An arginine set in a β-strand, with a charged tip and a long aliphatic stem, offers a binder both polar and nonpolar chemistry. It belongs to the strand-rich site considered here, on a PASTA domain-containing protein from Jeotgalibaca porci.

The target sequence is: GIKVEREDVYDDSDLNTIVSQSIAPETEVIPSETTVVLQVSLGKQTFTMEDMAGYSREEVESFTDEFGLDLTIESEYSADVAEGLVISQSLKPNSNFSAGDSVTVVISLGPAEPEIFIFSKAITIPYKAPTTPPRNDNGNSGNSQSESSSAEVKKNNHIVIYMSDLDHQMTEVFREFNITADTQVALNFRIREGETGAYRVERDGEVIMEEMNLKE

The starting design, a helical minibinder of 91 residues, is: MSILEELEELIREFKEEKGLTPDEIFEKAKEILDYLEKNADKLSLAEIVKIPNEVLKTLYKSMKSRGYKIDLDEIQEIVVKIEEIVEKKEQ

Backbone model:
């Protein structure tokens, strides 16, 4: 009789289906001298999905290329997963897949960036005319009322402004200058969303204006 | 329509535009700030200080709603422009 041999192959057909035969139908053969080779299906080849959490984009692409997965990459901000690393995957770890299967991977954009705003405030720094100091130490010939007679003297007021924002700290001078009249200044605050600015104005060493918790 | 009303309308249109790329979103923000700069001499300092923060808020919301990553260098460029406008008006 004809000898029959089996060769197992991966194929899309169901397990144990004959995929091909080595001798064409209707061929005349000598039974005792003939061997027919049948290719029999093992079904689709399957593989086990890795846990790709924390993989880089390059590592995901290497894995999906090696196993023939149809990769889709999506992106999402994450405070917990560093930029460029995998947050999640659509094919669960340890599940089975075959070449041609689709997988979606979500890659972190890193934490959402805090928004930076500019907030501007116009302030008017009041000028104070100088007063006549009290008279000498040797007696009360000093006259505090001479302050009104000195009102015509235009003397500098020394102004020091401190401010706080992303670029400035209240411990350091922001602006320093002299005035002889009420003077308008604009202060520009660079702040992160949810944070506040502050400023303080000193005139001749005295705090005359201060605002805290400034927001847009 | 006043200059301030026109600026508010430009911002409203920016908020409502759909399908912009990241570059187009930054370009829109810059166009509004250029309009503010051209017309700064017709506005008070108090009027001017309100516009830049609204432009930045709109830019951030537009980028975030579309899932775009925000480029901090381009944000810095816009912040510098805002500072220039305010400082020029102060002087």
């Amino acid at each position: 009789g004809i000898k029959v041999e089996r060769e197992d192959v991966y194929d899309d057909s169901d397990l144990n289906t004959i995929v091909s035969q080595s001798i064409a139908p209707e061929t005349e053969v000598i039974p005792s001298e003939t061997t027919v080779v049948l290719q029999v299906s093992l079904g689709k080849q399957t593989f086990t999905m890795e846990d790709m959490a924390g993989y880089s984009r390059e590592e995901v692409e290497s894995f999906t290329d090696e196993f023939g997965l149809d990769l889709t990459i999506e992106s999402e901000y994450s405070a917990d997963v560093a930029e460029g690393l995998v947050i999640s995957q659509s094919l669960k770890p340890n599940s089975n897949f075959s070449a041609g299967d689709s997988v979606t991977v979500v890659i972190s954009l890193g934490p959402a960036e805090p928004e930076i705003f500019i907030f501007s405030k116009a302030i008017t720094i009041p000028y104070k005319a100088p007063t006549t100091p009290p008279r000498n130490d040797n007696g009360n010939s000093g006259n505090s009322q001479s302050e009104s007679s000195s009102a015509e003297v235009k003397k500098n007021n020394h102004i020091v402004i401190y401010m706080s924002d992303l670029d400035h700290q209240m411990t350091e001078v922001f602006r320093e200058f002299n005035i002889t009249a009420d003077t308008q200044v604009a202060l520009n605050f660079r702040i992160r969303e949810g944070e506040t600015g502050a400023y303080r104005v000193e005139r001749d060493g005295e705090v005359i204006m201060e605002e805290m918790n400034l927001k847009e | 329509m006043s200059i301030l009303e026109e600026l508010e309308e430009l911002i409203r249109e920016f908020k409502e535009e759909k399908g912009l790329t990241p570059d187009e979103i930054f370009e829109k923000a810059k166009e509004i700030l250029d309009y503010l700069e051209k017309n700064a001499d017709k506005l008070s300092l108090a009027e001017i200080v309100k516009i830049p923060n609204e432009v930045l808020k709109t830019l951030y919301k537009s980028m975030k709603s579309r899932g775009y990553k925000i480029d901090l260098d381009e944000i810095q460029e816009i912040v510098v422009k805002i500072e220039e406008i305010v400082e020029k008006k102060e002087q």

All structures and binding effects described here come from computation, and none has been measured. The binder lays its third and fourth helices across the target's strands, with Leu56 and Ile82 against Ile118, and Val79 against the arginine, Arg190. Residues numbered above 91 belong to the target; the rest are the binder's unless stated. Each round makes substitutions in the parent sequence, the best design so far, and is judged against it.

My reading of the first round, Pro52→Ile with Glu90→Met, is a probable gain in predicted affinity. In helix 4, Glu90 gives up a salt bridge to Arg175 and its contacts with Ala186, while methionine keeps the packing on Val185. Ile52 only grazes Ser120, but removing a proline may regularize helix 3, where Val49 now reaches Lys121 and Asn53 reaches Ser120. Neither substitution can be credited alone, and both are carried forward.

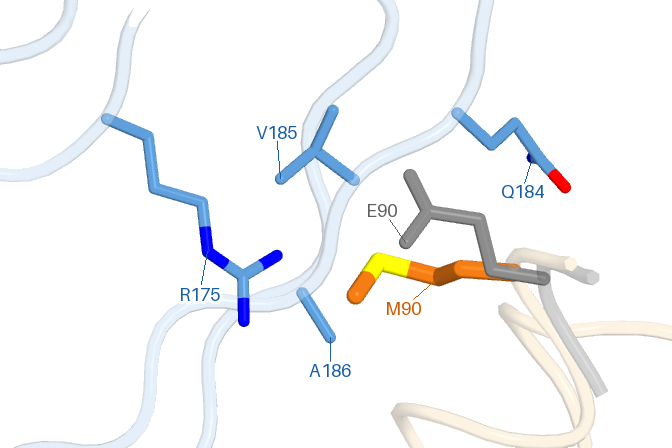
Glu90→Met beside Arg175, Val185 and Ala186, with the old side chain in gray, the new one in orange and target residues in blue. In every panel, a dashed line is a polar contact in that particular model; the text follows the consensus of the predictions, so the two can differ.

It seems that Leu72→Arg is inconsequential for predicted binding. Leucine, in helix 4, only brushes Ile116; arginine forms a salt bridge with Glu113, while Tyr60 loses its packing on Ile116. An exposed ion pair may earn little in competition with water. The parent sequence stands.

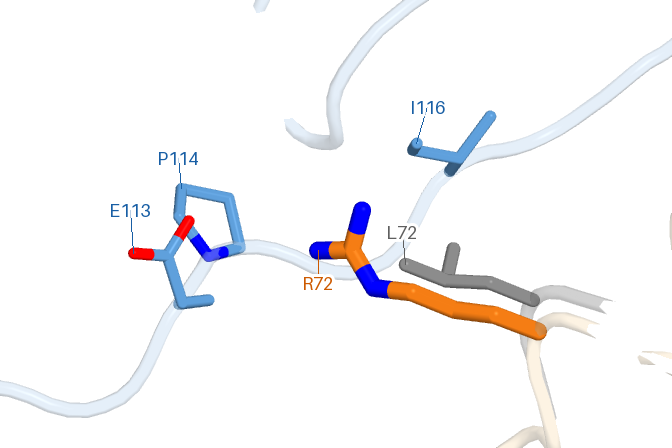
Leu72→Arg with the target's Glu113, Pro114 and Ile116.

Following Val79→Phe, predicted affinity increases greatly. Valine packs on Ile118 and Arg190 from helix 4; phenylalanine keeps both and extends to Asn188. Gln76 also gains a hydrogen bond to Arg190, although Tyr60 loses Ile116. The ring probably fills space that valine leaves open, and aromatic faces pair well with arginine. Phe79 joins the parent sequence.

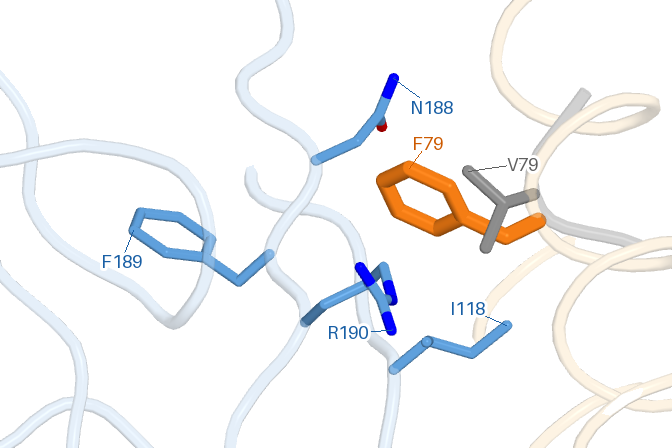
Val79→Phe among the target's Ile118, Asn188, Phe189 and Arg190.

If Ile85→Val and Val86→Thr are introduced, the prediction is essentially no change. Position 85 has no steady target contact in either form. Threonine, shaped like valine, preserves the packing on Ala186 and adds a hydrogen bond to Asn188, which may merely repay the cost of desolvating its hydroxyl. Neither is retained.

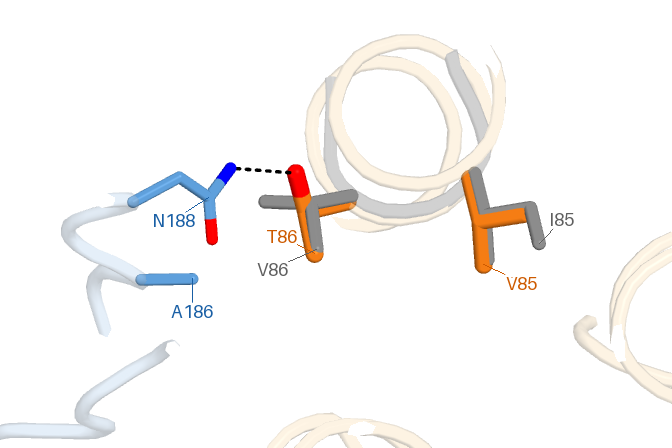
Val86→Thr and Ile85→Val, shown with the target's Ala186 and Asn188.

I read Asn53→Tyr with Glu83→Gln as a large loss in predicted affinity. In the parent sequence, Asn53 of helix 3 packs on Ser120 and hydrogen-bonds to its backbone, while Glu83 of helix 4 hydrogen-bonds to Asn188. The variant cannot be placed reliably on the target and is discarded. Tyrosine may be too bulky so near the strand, though the two effects are confounded.

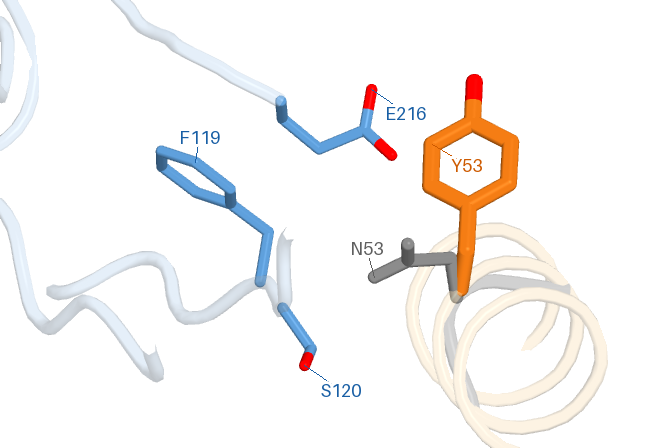
Asn53→Tyr near the target's Phe119 and Ser120.

Leu45→Tyr with Phe79→Tyr appears strongly unfavorable to predicted binding. Tyr45, in helix 3, keeps Gln184 and Ala186 but loses Val185. Met90 leaves Val185 and Ala186, and Ile70 leaves Glu115. Tyr79 has the same partners as phenylalanine, yet its hydroxyl gains no hydrogen bond. Crowding at 45 or an unsatisfied hydroxyl at 79 could be responsible, and both are dropped.

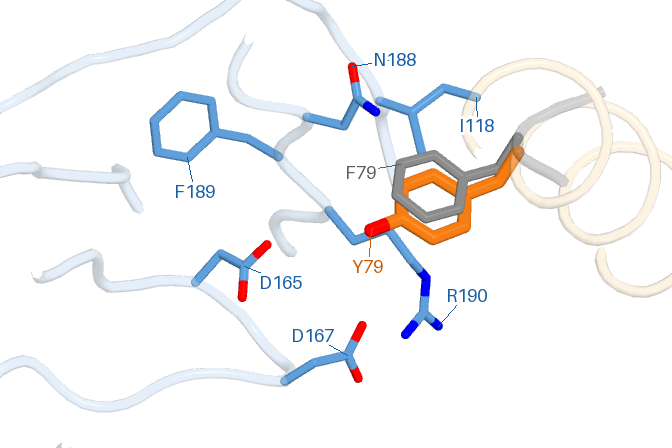
Phe79→Tyr with the target's Ile118, Asn188 and Arg190.

Computed affinity after Asn53→Tyr with Tyr60→Met falls sharply. Besides the bond from Asn53, the pair removes the helix 3 tyrosine that packs on Phe117 and hydrogen-bonds to the Ile118 backbone, a bond methionine cannot reproduce. No dependable bound arrangement emerges. Tyr53 is again suspect, though not isolated, and the parent sequence stays.

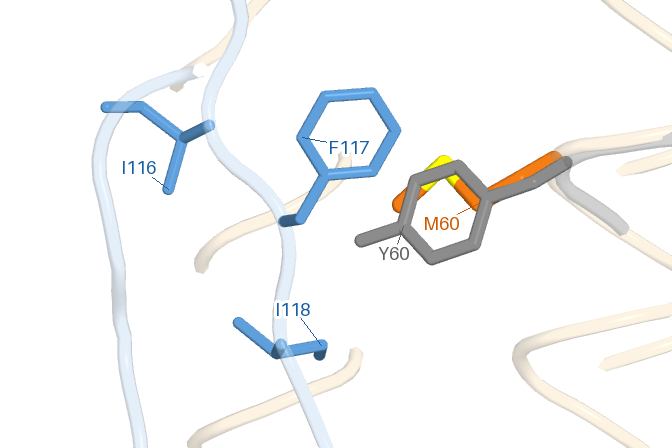
Tyr60→Met beside the target's Ile116, Phe117 and Ile118.

If Ile70→Val is made, modelled binding remains about the same. Shortening this loop residue reduces its packing on Glu115 to a graze, while Glu83 gains packing on Asn188. The Glu115 contact seems peripheral, and isoleucine is kept.

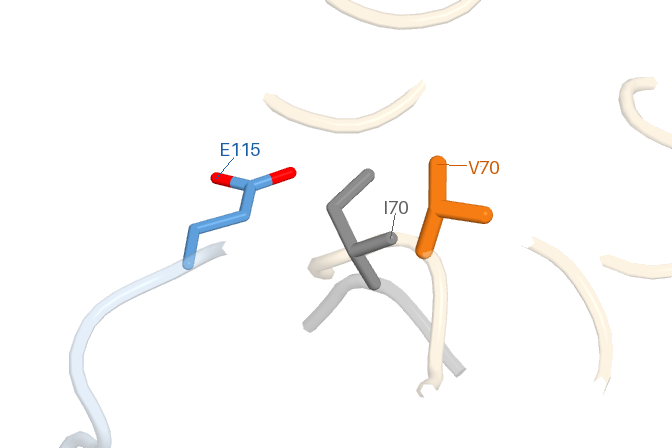
Ile70→Val next to the target's Glu115.

For Leu45→Trp with Leu72→Tyr, I read a probable loss in predicted affinity. Trp45 hydrogen-bonds to the Gln184 backbone, and Tyr72 keeps Ile116 while bonding to Arg190. However, both Trp45 and Met90 lose Val185, the Glu87 salt bridge to Arg175 breaks, and Ile70 leaves Glu115. The resemblance to the Tyr45 variant suggests that a ring at 45 unsettles this end of the interface. The pair is set aside.

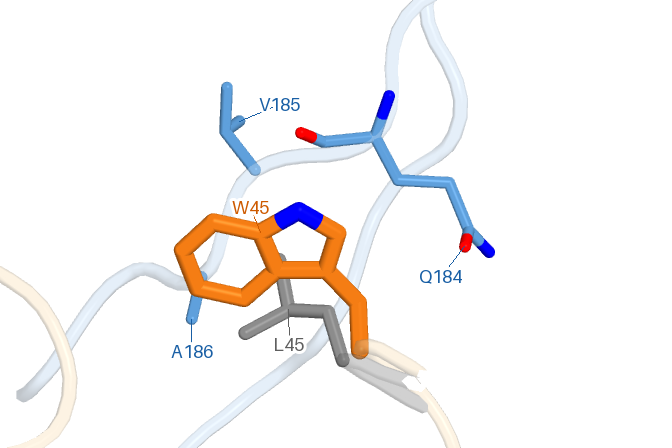
Leu45→Trp against the target's Gln184, Val185 and Ala186.

Gln76→Asp with Met90→Glu seems to matter little for predicted binding. In helix 4, Asp76 turns a hydrogen bond with Arg190 into a salt bridge. Glu90 trades packing on Val185 and Ala186 for an Ala186 backbone hydrogen bond and a salt bridge to Arg175, which Glu87 loses. Arg175 thus only changes partners, perhaps explaining the even result. Neither substitution is adopted.

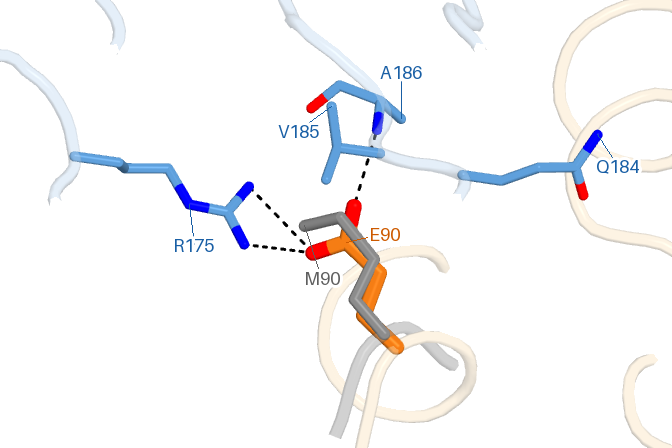
Met90→Glu with the target's Arg175, Val185 and Ala186.

With Leu56→Ile and Lys69→Arg, expected affinity is maintained. Ile56 packs on Ile118 from helix 3, as leucine does. In the loop, lysine scarcely meets Glu115, whereas arginine packs on the target's Tyr77, Ala112 and Glu115 and hydrogen-bonds to the Glu113 backbone. The contacts do not explain why this brings no benefit. The parent sequence is unchanged.

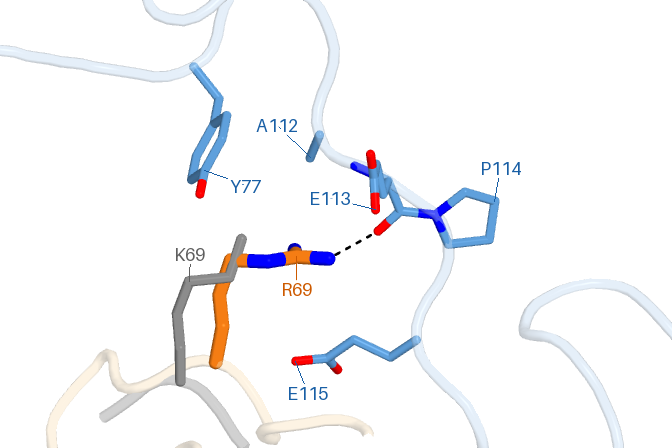
Lys69→Arg beside the target's Tyr77, Ala112, Glu113 and Glu115.

If Ile52→Lys and Glu83→Gln are introduced, the predicted verdict is severe impairment. Ile52 only skims Ser120 and Glu83 bonds to Asn188, yet the variant has no credible docked structure. Lysine may bring charge into a sheltered position, but Gln83 also featured in an earlier large loss, so the cause is unresolved. Both are rejected.

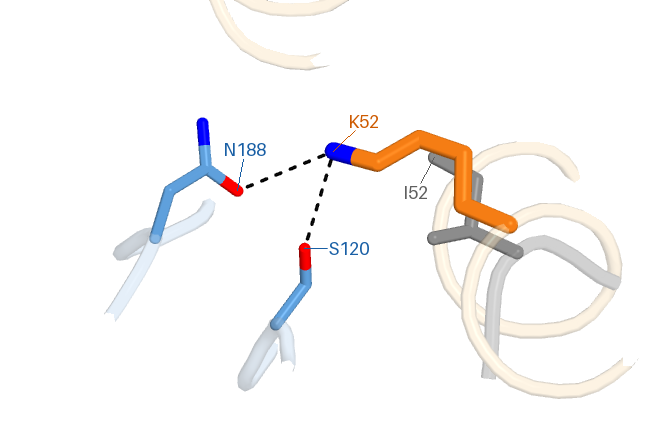
Ile52→Lys near the target's Ser120 and Asn188.

My reading of Glu83→Ile is probably no real difference in computed affinity. Packing on Asn188 replaces the hydrogen bond, and Phe79 reaches Phe189, while Asn53 loses its packing on Ser120 and Gln76 its bond to Arg190. Glu83 is kept, but its charge and hydrogen bond appear dispensable. This shifts suspicion toward Tyr53 and Lys52 without clearing glutamine.

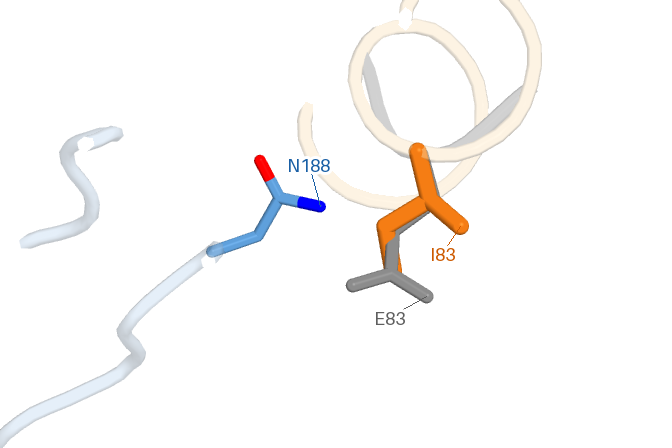
Glu83→Ile against the target's Asn188.

On its own, Gln76→Asp appears neutral for predicted binding and is not adopted. The hydrogen bond to Arg190 again becomes a salt bridge, its advantage perhaps offset by desolvation. By inference, Met90→Glu is also roughly neutral, which hints that the first round's gain owes more to position 52.

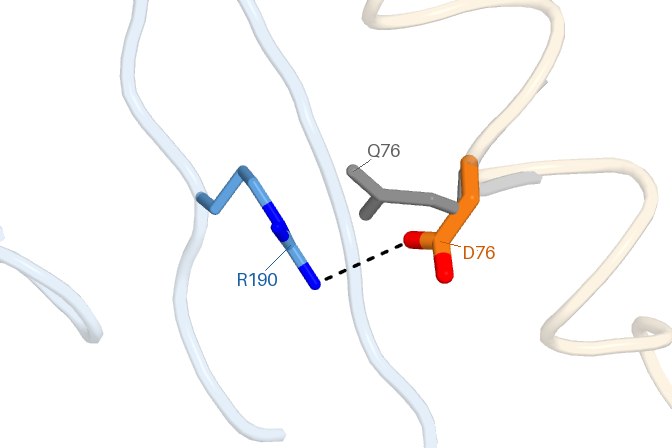
Gln76→Asp facing the target's Arg190.

Modelled affinity following Lys57→Arg holds steady. Neither side chain makes a lasting target contact from this helix 3 position, and the charge is conserved, so Lys57 remains.

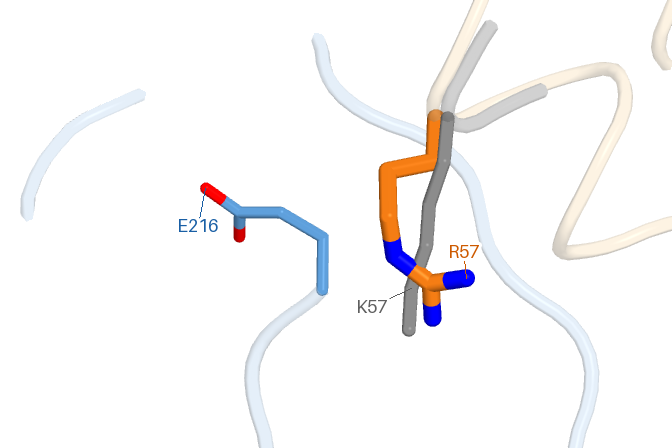
Lys57→Arg with the target's Glu216.

If Ala46→Ile and Val49→Leu are made, binding is predicted to suffer heavily. In helix 3, Ala46 lightly touches Ala122 and Gln184, while Val49 packs on Ser120, Lys121 and Ala122. The variant finds no reliable position on the target and is discarded. Either enlargement could prop the helix away from the strand.

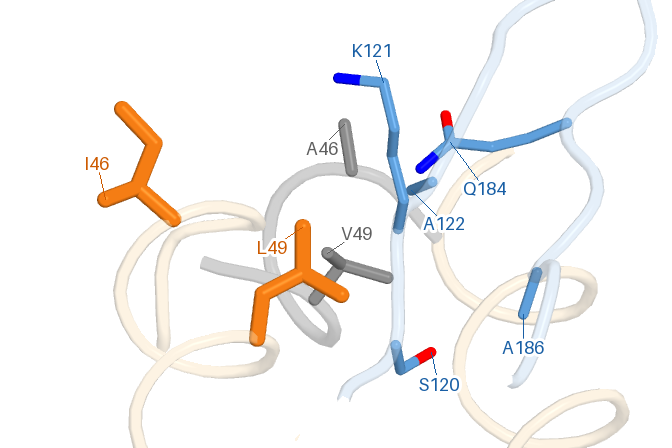
Val49→Leu and Ala46→Ile with the target's Ser120, Lys121, Ala122 and Gln184.

The best design overall carries Pro52→Ile, Val79→Phe and Glu90→Met. Its interface is confidently modelled, and its predicted binding is far better than that of the starting design.

Its sequence is: MSILEELEELIREFKEEKGLTPDEIFEKAKEILDYLEKNADKLSLAEIVKIINEVLKTLYKSMKSRGYKIDLDEIQEIFVKIEEIVEKKMQ

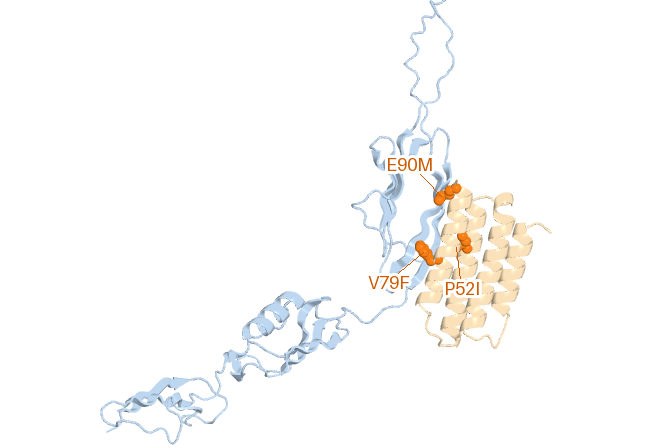
The final complex, with the target in pale blue, the binder in pale orange and side chains that differ from the start as orange spheres.

For this target, the predictions favor close, largely nonpolar packing across the strands. The clearest preference is phenylalanine at binder position 79, spanning Ile118, Asn188 and Arg190, with aliphatic Leu56, Ile75 and Ile78 also covering Ile118. On helix 3 they favor keeping Leu45 on Val185, small residues at 46 and 49, isoleucine at 52, and Asn53 and Tyr60 as hydrogen-bonding partners for the target backbone, although these preferences rest on paired substitutions. Positions 57, 70, 72, 76, 83 and 90 tolerate at least one alternative, and new salt bridges bring no predicted gain. Best avoided are rings at 45 or 53, added bulk at 46 and 49, and lysine at 52, while Met60, Tyr79 and Gln83 remain doubtful, having appeared only in pairs predicted to bind far more weakly.